Scientist: The target is an SRPBCC domain-containing protein from Gammaproteobacteria, possibly just one domain of it. The binder is a nanobody, numbered sequentially along its chain.

Target: MIRSNSSTDFESLQVRRFVPASPDCVFRAWTDPEELKKWWGPKGVNCQSVIIDLRVGGQYRIANELPDGSVLWISGTFEIIEKPHLLIYTWIVENESPTTERVEVRFTQLESGTEVVLTHTRIATQVLNEQHQQGWNGCLDGLVASFGNGGYA

Starting nanobody: QVQLQESGGGLVQAGGSLRLSCAASGRTLGISAMGWFRKAPGKEREFVAAIRLGSGYTYYADSVKGRFAFSRDNAKNTVYLQMNSLKPEDTAVYYCVATERLYLFGIKEDDFDYWGQGTQVTVSS

The two are predicted to dock like this:
Amino acid sequence: MIRSNSSTDFESLQVRRFVPASPDCVFRAWTDPEELKKWWGPKGVNCQSVIIDLRVGGQYRIANELPDGSVLWISGTFEIIEKPHLLIYTWIVENESPTTERVEVRFTQLESGTEVVLTHTRIATQVLNEQHQQGWNGCLDGLVASFGNGGYA
Amino acid sequence: QVQLQESGGGLVQAGGSLRLSCAASGRTLGISAMGWFRKAPGKEREFVAAIRLGSGYTYYADSVKGRFAFSRDNAKNTVYLQMNSLKPEDTAVYYCVATERLYLFGIKEDDFDYWGQGTQVTVSS
Repeated sequence: MIRSNSSTDFESLQVRRFVPASPDCVFRAWTDPEELKKWWGPKGVNCQSVIIDLRVGGQYRIANELPDGSVLWISGTFEIIEKPHLLIYTWIVENESPTTERVEVRFTQLESGTEVVLTHTRIATQVLNEQHQQGWNGCLDGLVASFGNGGYA
Repeated sequence: QVQLQESGGGLVQAGGSLRLSCAASGRTLGISAMGWFRKAPGKEREFVAAIRLGSGYTYYADSVKGRFAFSRDNAKNTVYLQMNSLKPEDTAVYYCVATERLYLFGIKEDDFDYWGQGTQVTVSS
């Protein structure tokens, strides 16, 4: 696993989940706006809007309504798209993030589903890293649940 | 880590004004928001106001809306709270607070990891 620290003291995190669905299905959950809306956001966050231009250099924007009614936009640019196994993109909370962060998602075929390994780097502080980790754990639990107890999708 | 230095408290007549300031020093790169809580005798600490240092977006408790206003000087890690139309119920120790948390789900004491020593504001009737 690659940690993208440069000449600064950046933080990073990694989260793993097994999803009982094919890599194509899980990749689509990340890249199709209507699918992403179904699982996106930790508890209490409502995903209002997803815009995705899925190409290298294309941009995405995700609107996150927080419990207090405010909206935080997450956006970035796709750096690498290797369907259905690898997605790499930048990550910024618009007008709030102190640095431009980076997310790498690997989708590996297993016997009965997909291993998702998400690596989030260039995070400015340990506190923000802990917030991101909590957020990803909640989101990815939702992703796994969205494919249900029914087996493969 | 992060140190917070408050100033500007004091005694003022009801209807008067005070300006509080808070300067942050140390490892300030990751501070996302600063704000104020207050503690009056016999009451729990309560949120007063906060400002996101990136966007400048401000939050105010209902009890101070329209009377208190944030400002930020020259993108330095110093914030000001202008307190106008002060009332005796504004009497309290005011604590500067700061956080590295980007996602604030409500404004709670536990969202803020850095606290100043407090400055007394007394509003006489």

What is the site like?

Colleague: It combines loops, strands and a helical stretch, with both hydrophobic and polar side chains. All structures here are modelled, so every binding effect is a prediction, not a measurement. Each design mutates the reference, the best nanobody so far.

Scientist: Is R52I, in CDR2, expected to increase affinity?

Colleague: No, a decrease is expected. Neither the starting nanobody nor this design docks convincingly, so contacts cannot explain it.

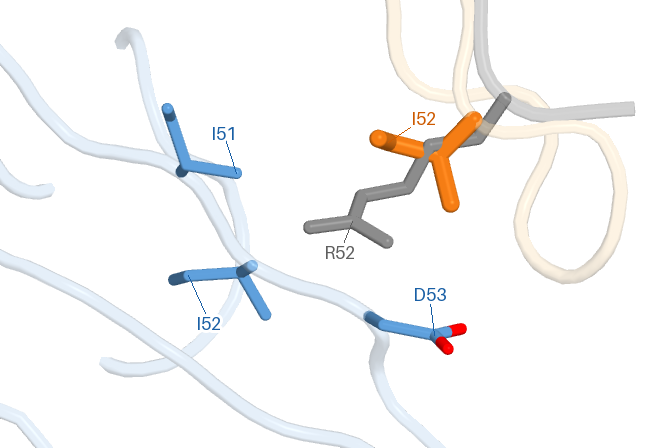
R52I near target Ile51, Ile52 and Asp53, with the old binder overlaid on the new pose: old side chain gray, new orange, target residues blue. The close-ups each come from a single predicted structure, whose polar contacts are dashed; the discussion ignores those that don't recur across predictions.

Scientist: Characterise the outcome of R52W.

Colleague: Impaired binding is predicted. An aromatic ring in place of the charge still leaves the pose uncertain.

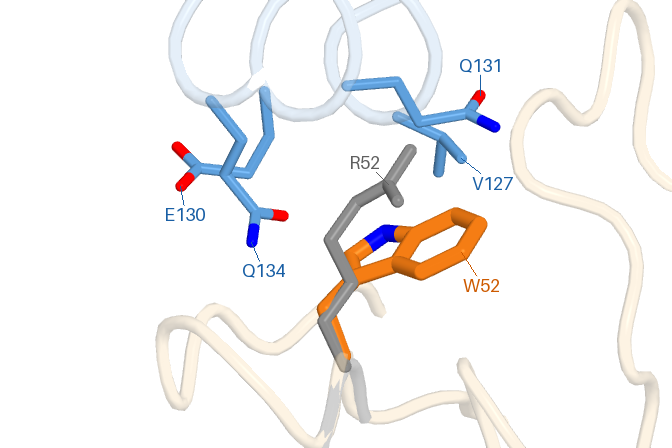
R52W near target Val127, Glu130 and Gln131, with the old binder overlaid.

Scientist: Is L102R, in CDR3, likely to gain or lose affinity?

Colleague: Likely to lose it. Again there is no reliable pose to interpret, and the starting nanobody remains the reference.

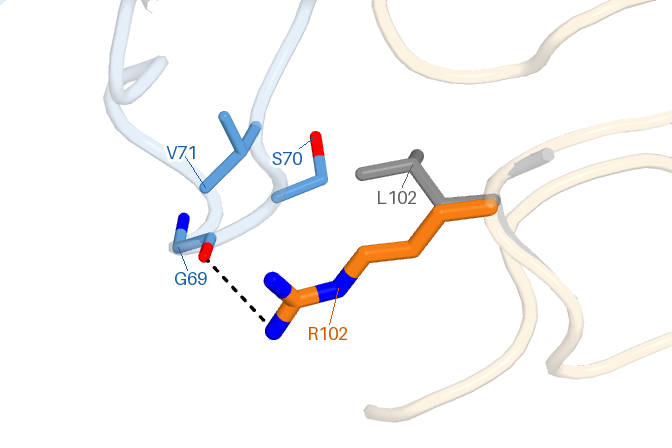
L102R near target Gly69, Ser70 and Val71, with the old binder overlaid.

Scientist: What is your verdict on G54R, in CDR2?

Colleague: Favourable; predicted binding goes up. A defined pose emerges, with Arg54 hydrogen-bonding to the backbone of target Glu96 and lying against Glu96 and Pro98. Its long, polar-tipped side chain can do both jobs. This becomes the reference.

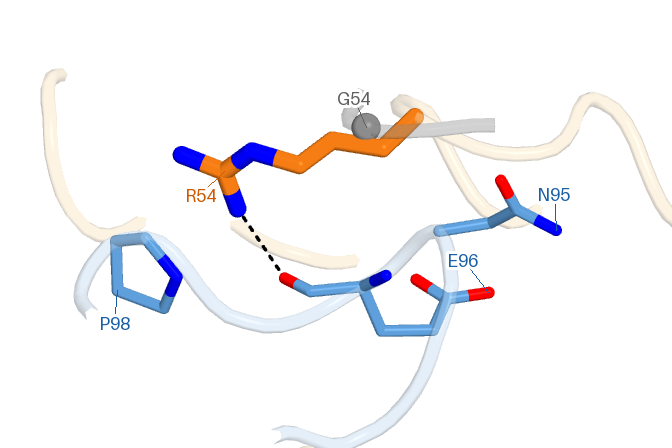
G54R with target Asn95, Glu96 and Pro98.

Scientist: How does G30F, in CDR1, compare with the reference?

Colleague: It is predicted to outperform it, and is carried forward. Glycine only grazes target Thr125, whereas phenylalanine rests on Pro98, Ala124 and Thr125, probably burying their nonpolar surfaces.

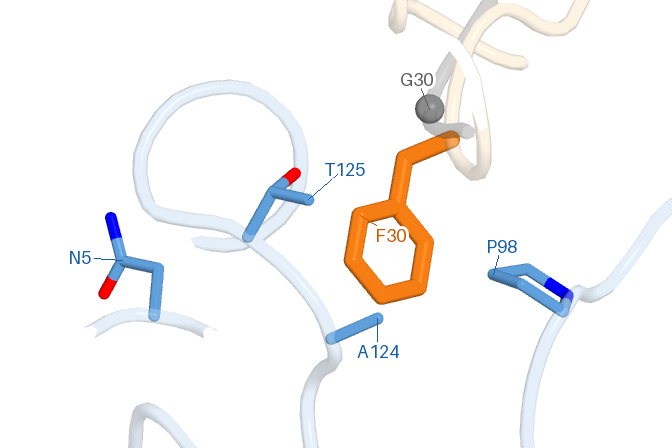
G30F with target Pro98, Ala124 and Thr125.

Scientist: What would you expect Y103H, in CDR3, to do to binding?

Colleague: Probably weaken it. Tyrosine packs against target Leu72, Val93, Gln131 and His132. Histidine keeps the backbone hydrogen bond to Gln131 and adds a side-chain one, but loses Val93 and His132. The larger ring's coverage seems to matter more.

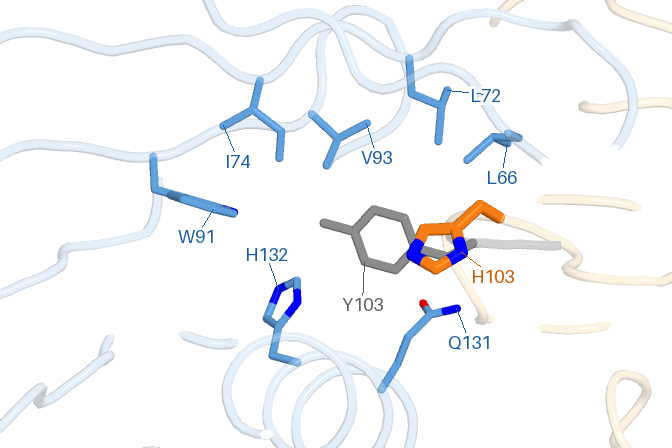
Y103H with target Leu72, Val93, Gln131 and His132.

Scientist: Is the reversion R54G expected to increase affinity?

Colleague: No; little change is expected. Glycine loses the hydrogen bond and merely brushes target Asn95 and Glu96. Perhaps the binder's Phe30 now holds the pose without that help. Arg54 stays.

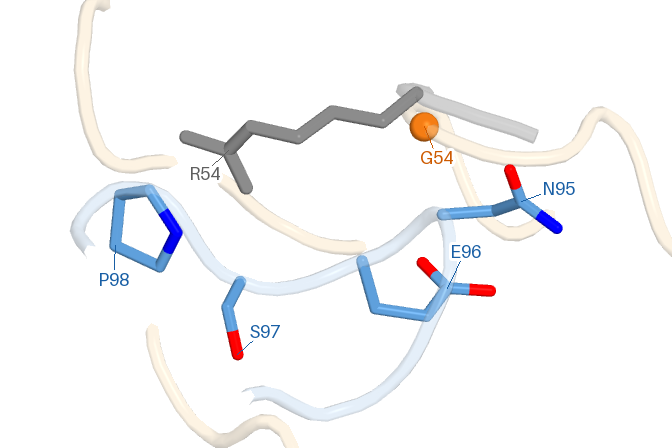
R54G with target Asn95, Glu96 and Pro98.

Scientist: Characterise the outcome of F30W.

Colleague: Essentially unchanged binding is predicted. Tryptophan covers the same target patch and also reaches Thr99, to no evident benefit. Phe30 stays.

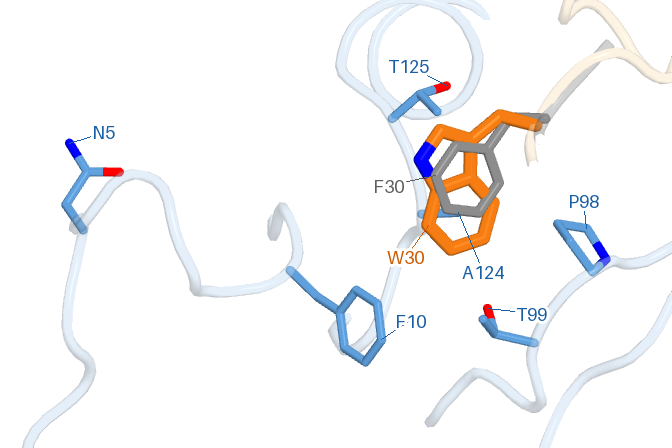
F30W with target Pro98, Thr99, Ala124 and Thr125.

Scientist: Is Y59N, in CDR2, likely to gain or lose affinity?

Colleague: Likely neither. Tyrosine skims target Asp68 and Ser70. Asparagine hydrogen-bonds to the Asp68 backbone, and the binder's Ile107 settles against Asp68 too. An exposed hydrogen bond may merely replace one with water. The mutation is not kept.

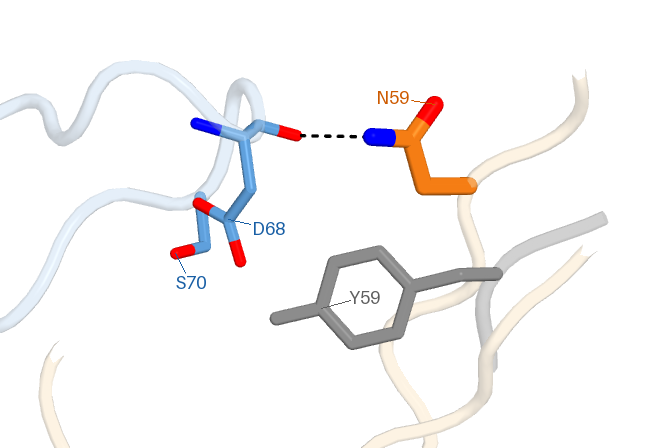
Y59N with target Asp68 and Ser70.

Scientist: What is your verdict on R101K, in CDR3?

Colleague: Favourable in the prediction, so it joins the reference. Arginine lies against target Gln131, while lysine meets Val127 as well. The charge is the same, which suggests the slimmer side chain fits this helix better.

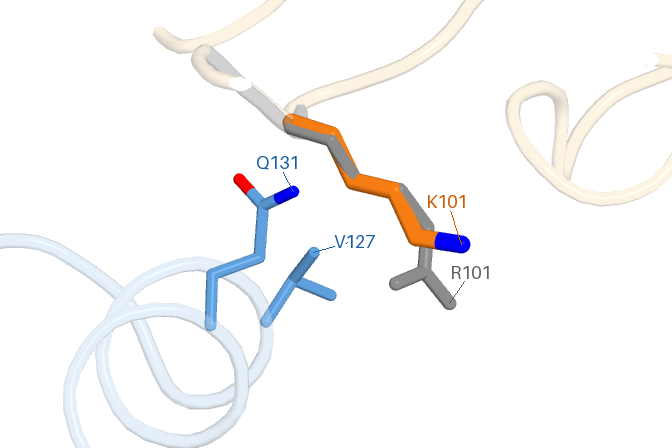
R101K with target Val127 and Gln131.

Scientist: How does F105W, also in CDR3, compare with the reference?

Colleague: Its predicted affinity falls short. Phenylalanine nestles among target Pro42, Val45, Leu66 and Pro67, and tryptophan loses Pro42. The bulkier ring may sit less well in this hydrophobic cluster.

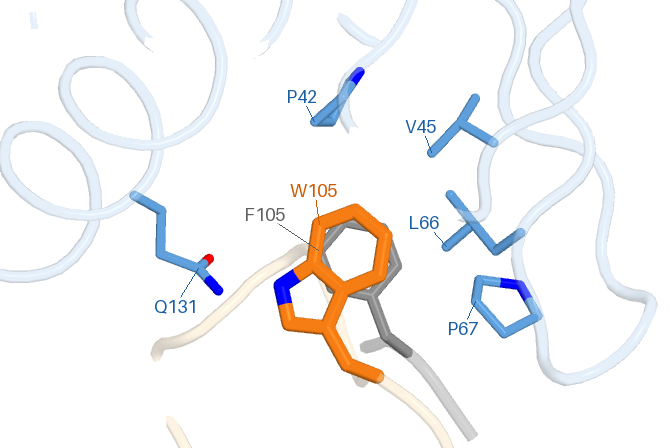
F105W with target Pro42, Val45, Leu66 and Pro67.

Scientist: What would you expect from F30L?

Colleague: Probably weaker binding. Leucine keeps target Pro98 and Thr125 but misses Ala124. Since phenylalanine and tryptophan both do better, a broad aromatic face appears to suit this patch.

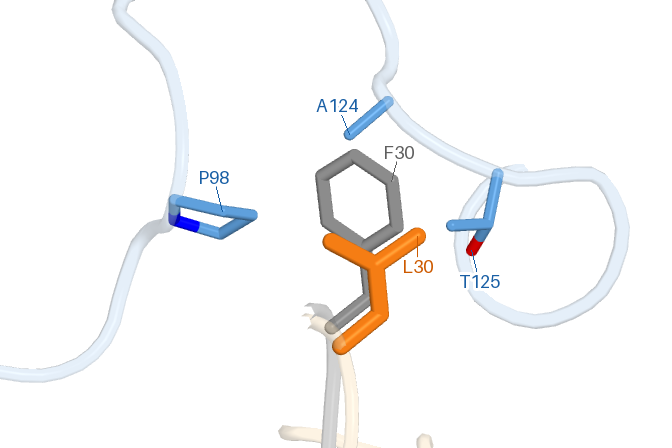
F30L with target Pro98, Ala124 and Thr125.

Scientist: Is L102V expected to increase affinity?

Colleague: No real change is expected. Both residues pack against target Val93, Glu96 and Leu128 and make a backbone hydrogen bond to Gln131. The shorter hydrophobic side chain seems sufficient, but Leu102 stays.

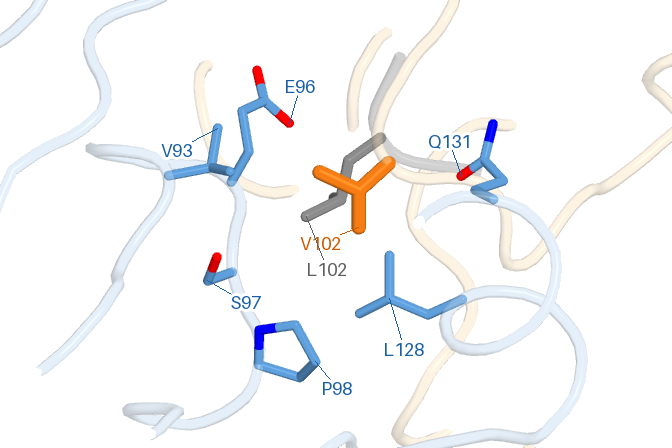
L102V with target Val93, Glu96, Leu128 and Gln131.

Scientist: Characterise the outcome of R52Y.

Colleague: Impaired binding is predicted. Arg52 forms a salt bridge with target Glu96, which tyrosine can touch but cannot pair with by charge. The binder's Phe105 also loses target Pro67. Isoleucine and tryptophan lack that charge too, so it probably matters.

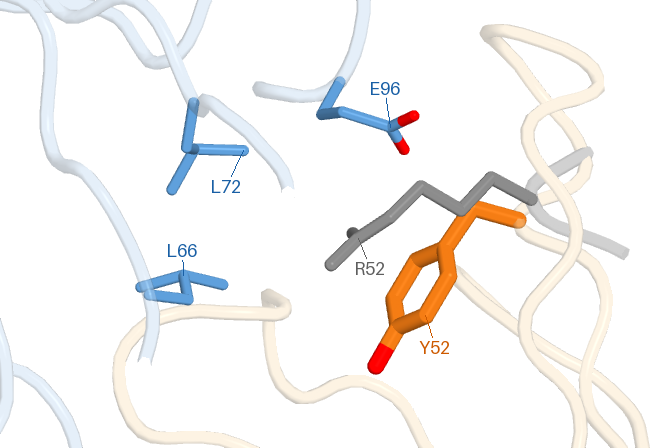
R52Y with target Leu66, Leu72 and Glu96.

Scientist: Is Y59P likely to gain or lose affinity?

Colleague: Affinity probably holds. In this reference tyrosine leans on target Asp68, while proline makes no lasting contact. As with asparagine, the position seems to contribute little. Tyr59 stays.

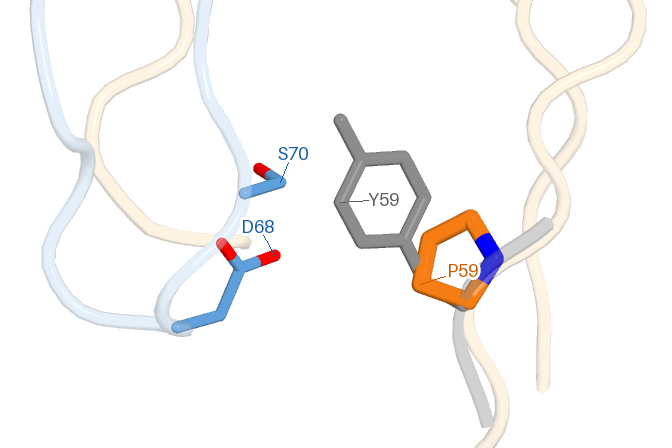
Y59P with target Asp68 and Ser70.

Scientist: What is your verdict on K101G?

Colleague: Very unfavourable; predicted binding drops sharply. Glycine scarcely reaches target Val127 and Gln131. Although the binder's Asp113 moves onto Val127, its Tyr103 loses target Val93 and its Phe105 loses Leu66. Removing the side chain and adding flexibility may unsettle much of CDR3.

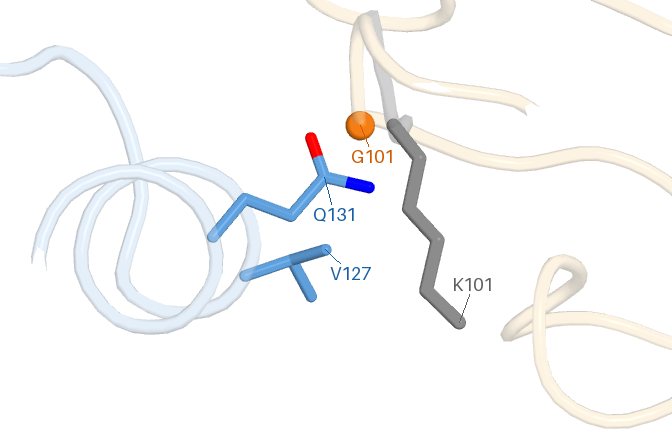
K101G with target Val127 and Gln131.

Scientist: How does R54S compare with the reference?

Colleague: It is predicted to fall far short. Arginine's hold on target Glu96 and Pro98 goes, and the whole pose becomes uncertain. Lost contacts alone cannot explain this, since glycine is tolerated, albeit in the earlier reference with Arg101.

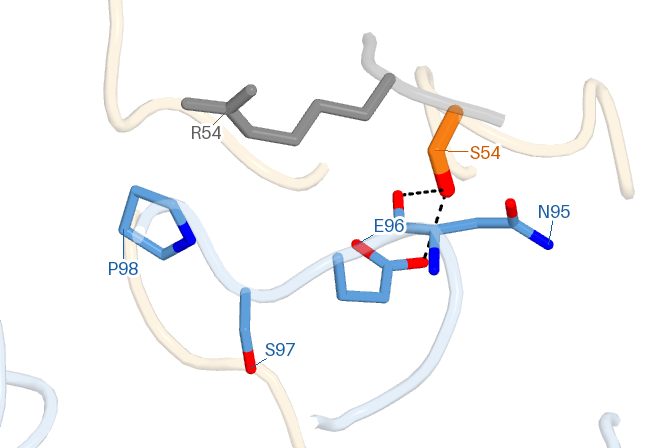
R54S with target Asn95, Glu96 and Pro98.

Scientist: What would you expect S32F, in CDR1, to do?

Colleague: Probably strengthen binding, so it is kept. Serine has no consistent target partner, whereas phenylalanine reaches target Pro98 and Leu128. It likely extends the hydrophobic contact that the binder's Phe30 and Leu102 already make there.

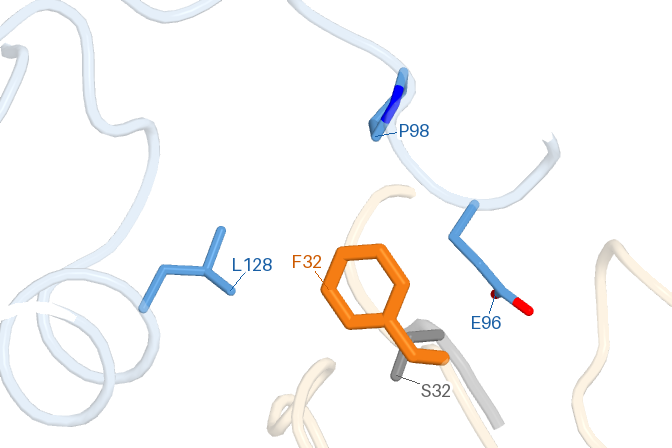
S32F with target Glu96, Pro98 and Leu128.

Scientist: Which design is best overall?

Colleague: The one combining G54R, G30F, R101K and S32F. It is predicted to bind far better than the starting nanobody, with a confidently modelled interface.

Its sequence: QVQLQESGGGLVQAGGSLRLSCAASGRTLFIFAMGWFRKAPGKEREFVAAIRLRSGYTYYADSVKGRFAFSRDNAKNTVYLQMNSLKPEDTAVYYCVATEKLYLFGIKEDDFDYWGQGTQVTVSS

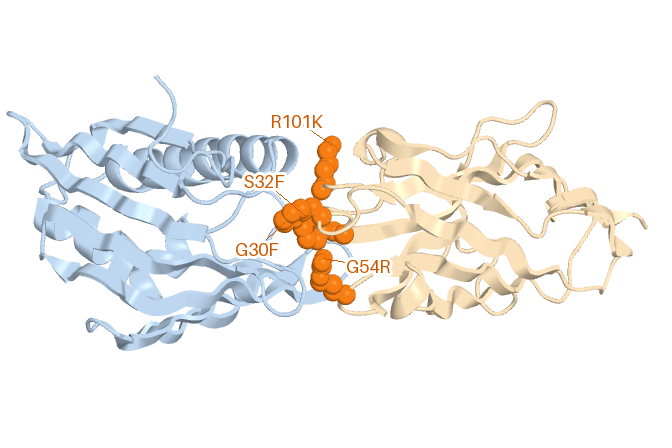
The final complex, with the target pale blue, the binder pale orange and the side chains changed by G30F, S32F, G54R and R101K as orange spheres.

Scientist: What does this target want from a binder?

Colleague: The predictions favour aromatic rings at binder positions 30 and 32, covering target Pro98, Ala124, Thr125 and Leu128. In CDR2 they favour Arg52 for its salt bridge to target Glu96, and Arg54 against the same loop, though glycine can stand in once Phe30 is present. Position 59 is tolerant.

In CDR3 they favour Lys101 along target Val127 and Gln131, then leucine or valine at 102 against Val93 and Leu128. The binder's Tyr103 packs on target Val93, Gln131 and His132 and, in the best design, hydrogen-bonds to Trp91. Its Phe105 fits the cluster of target Pro42, Val45, Leu66 and Pro67.

The models argue against losing the charge at binder position 52, and against leucine at 30, serine at 54, glycine at 101, arginine at 102, histidine at 103 and tryptophan at 105. Extra bulk or an added hydrogen bond does not by itself raise predicted affinity.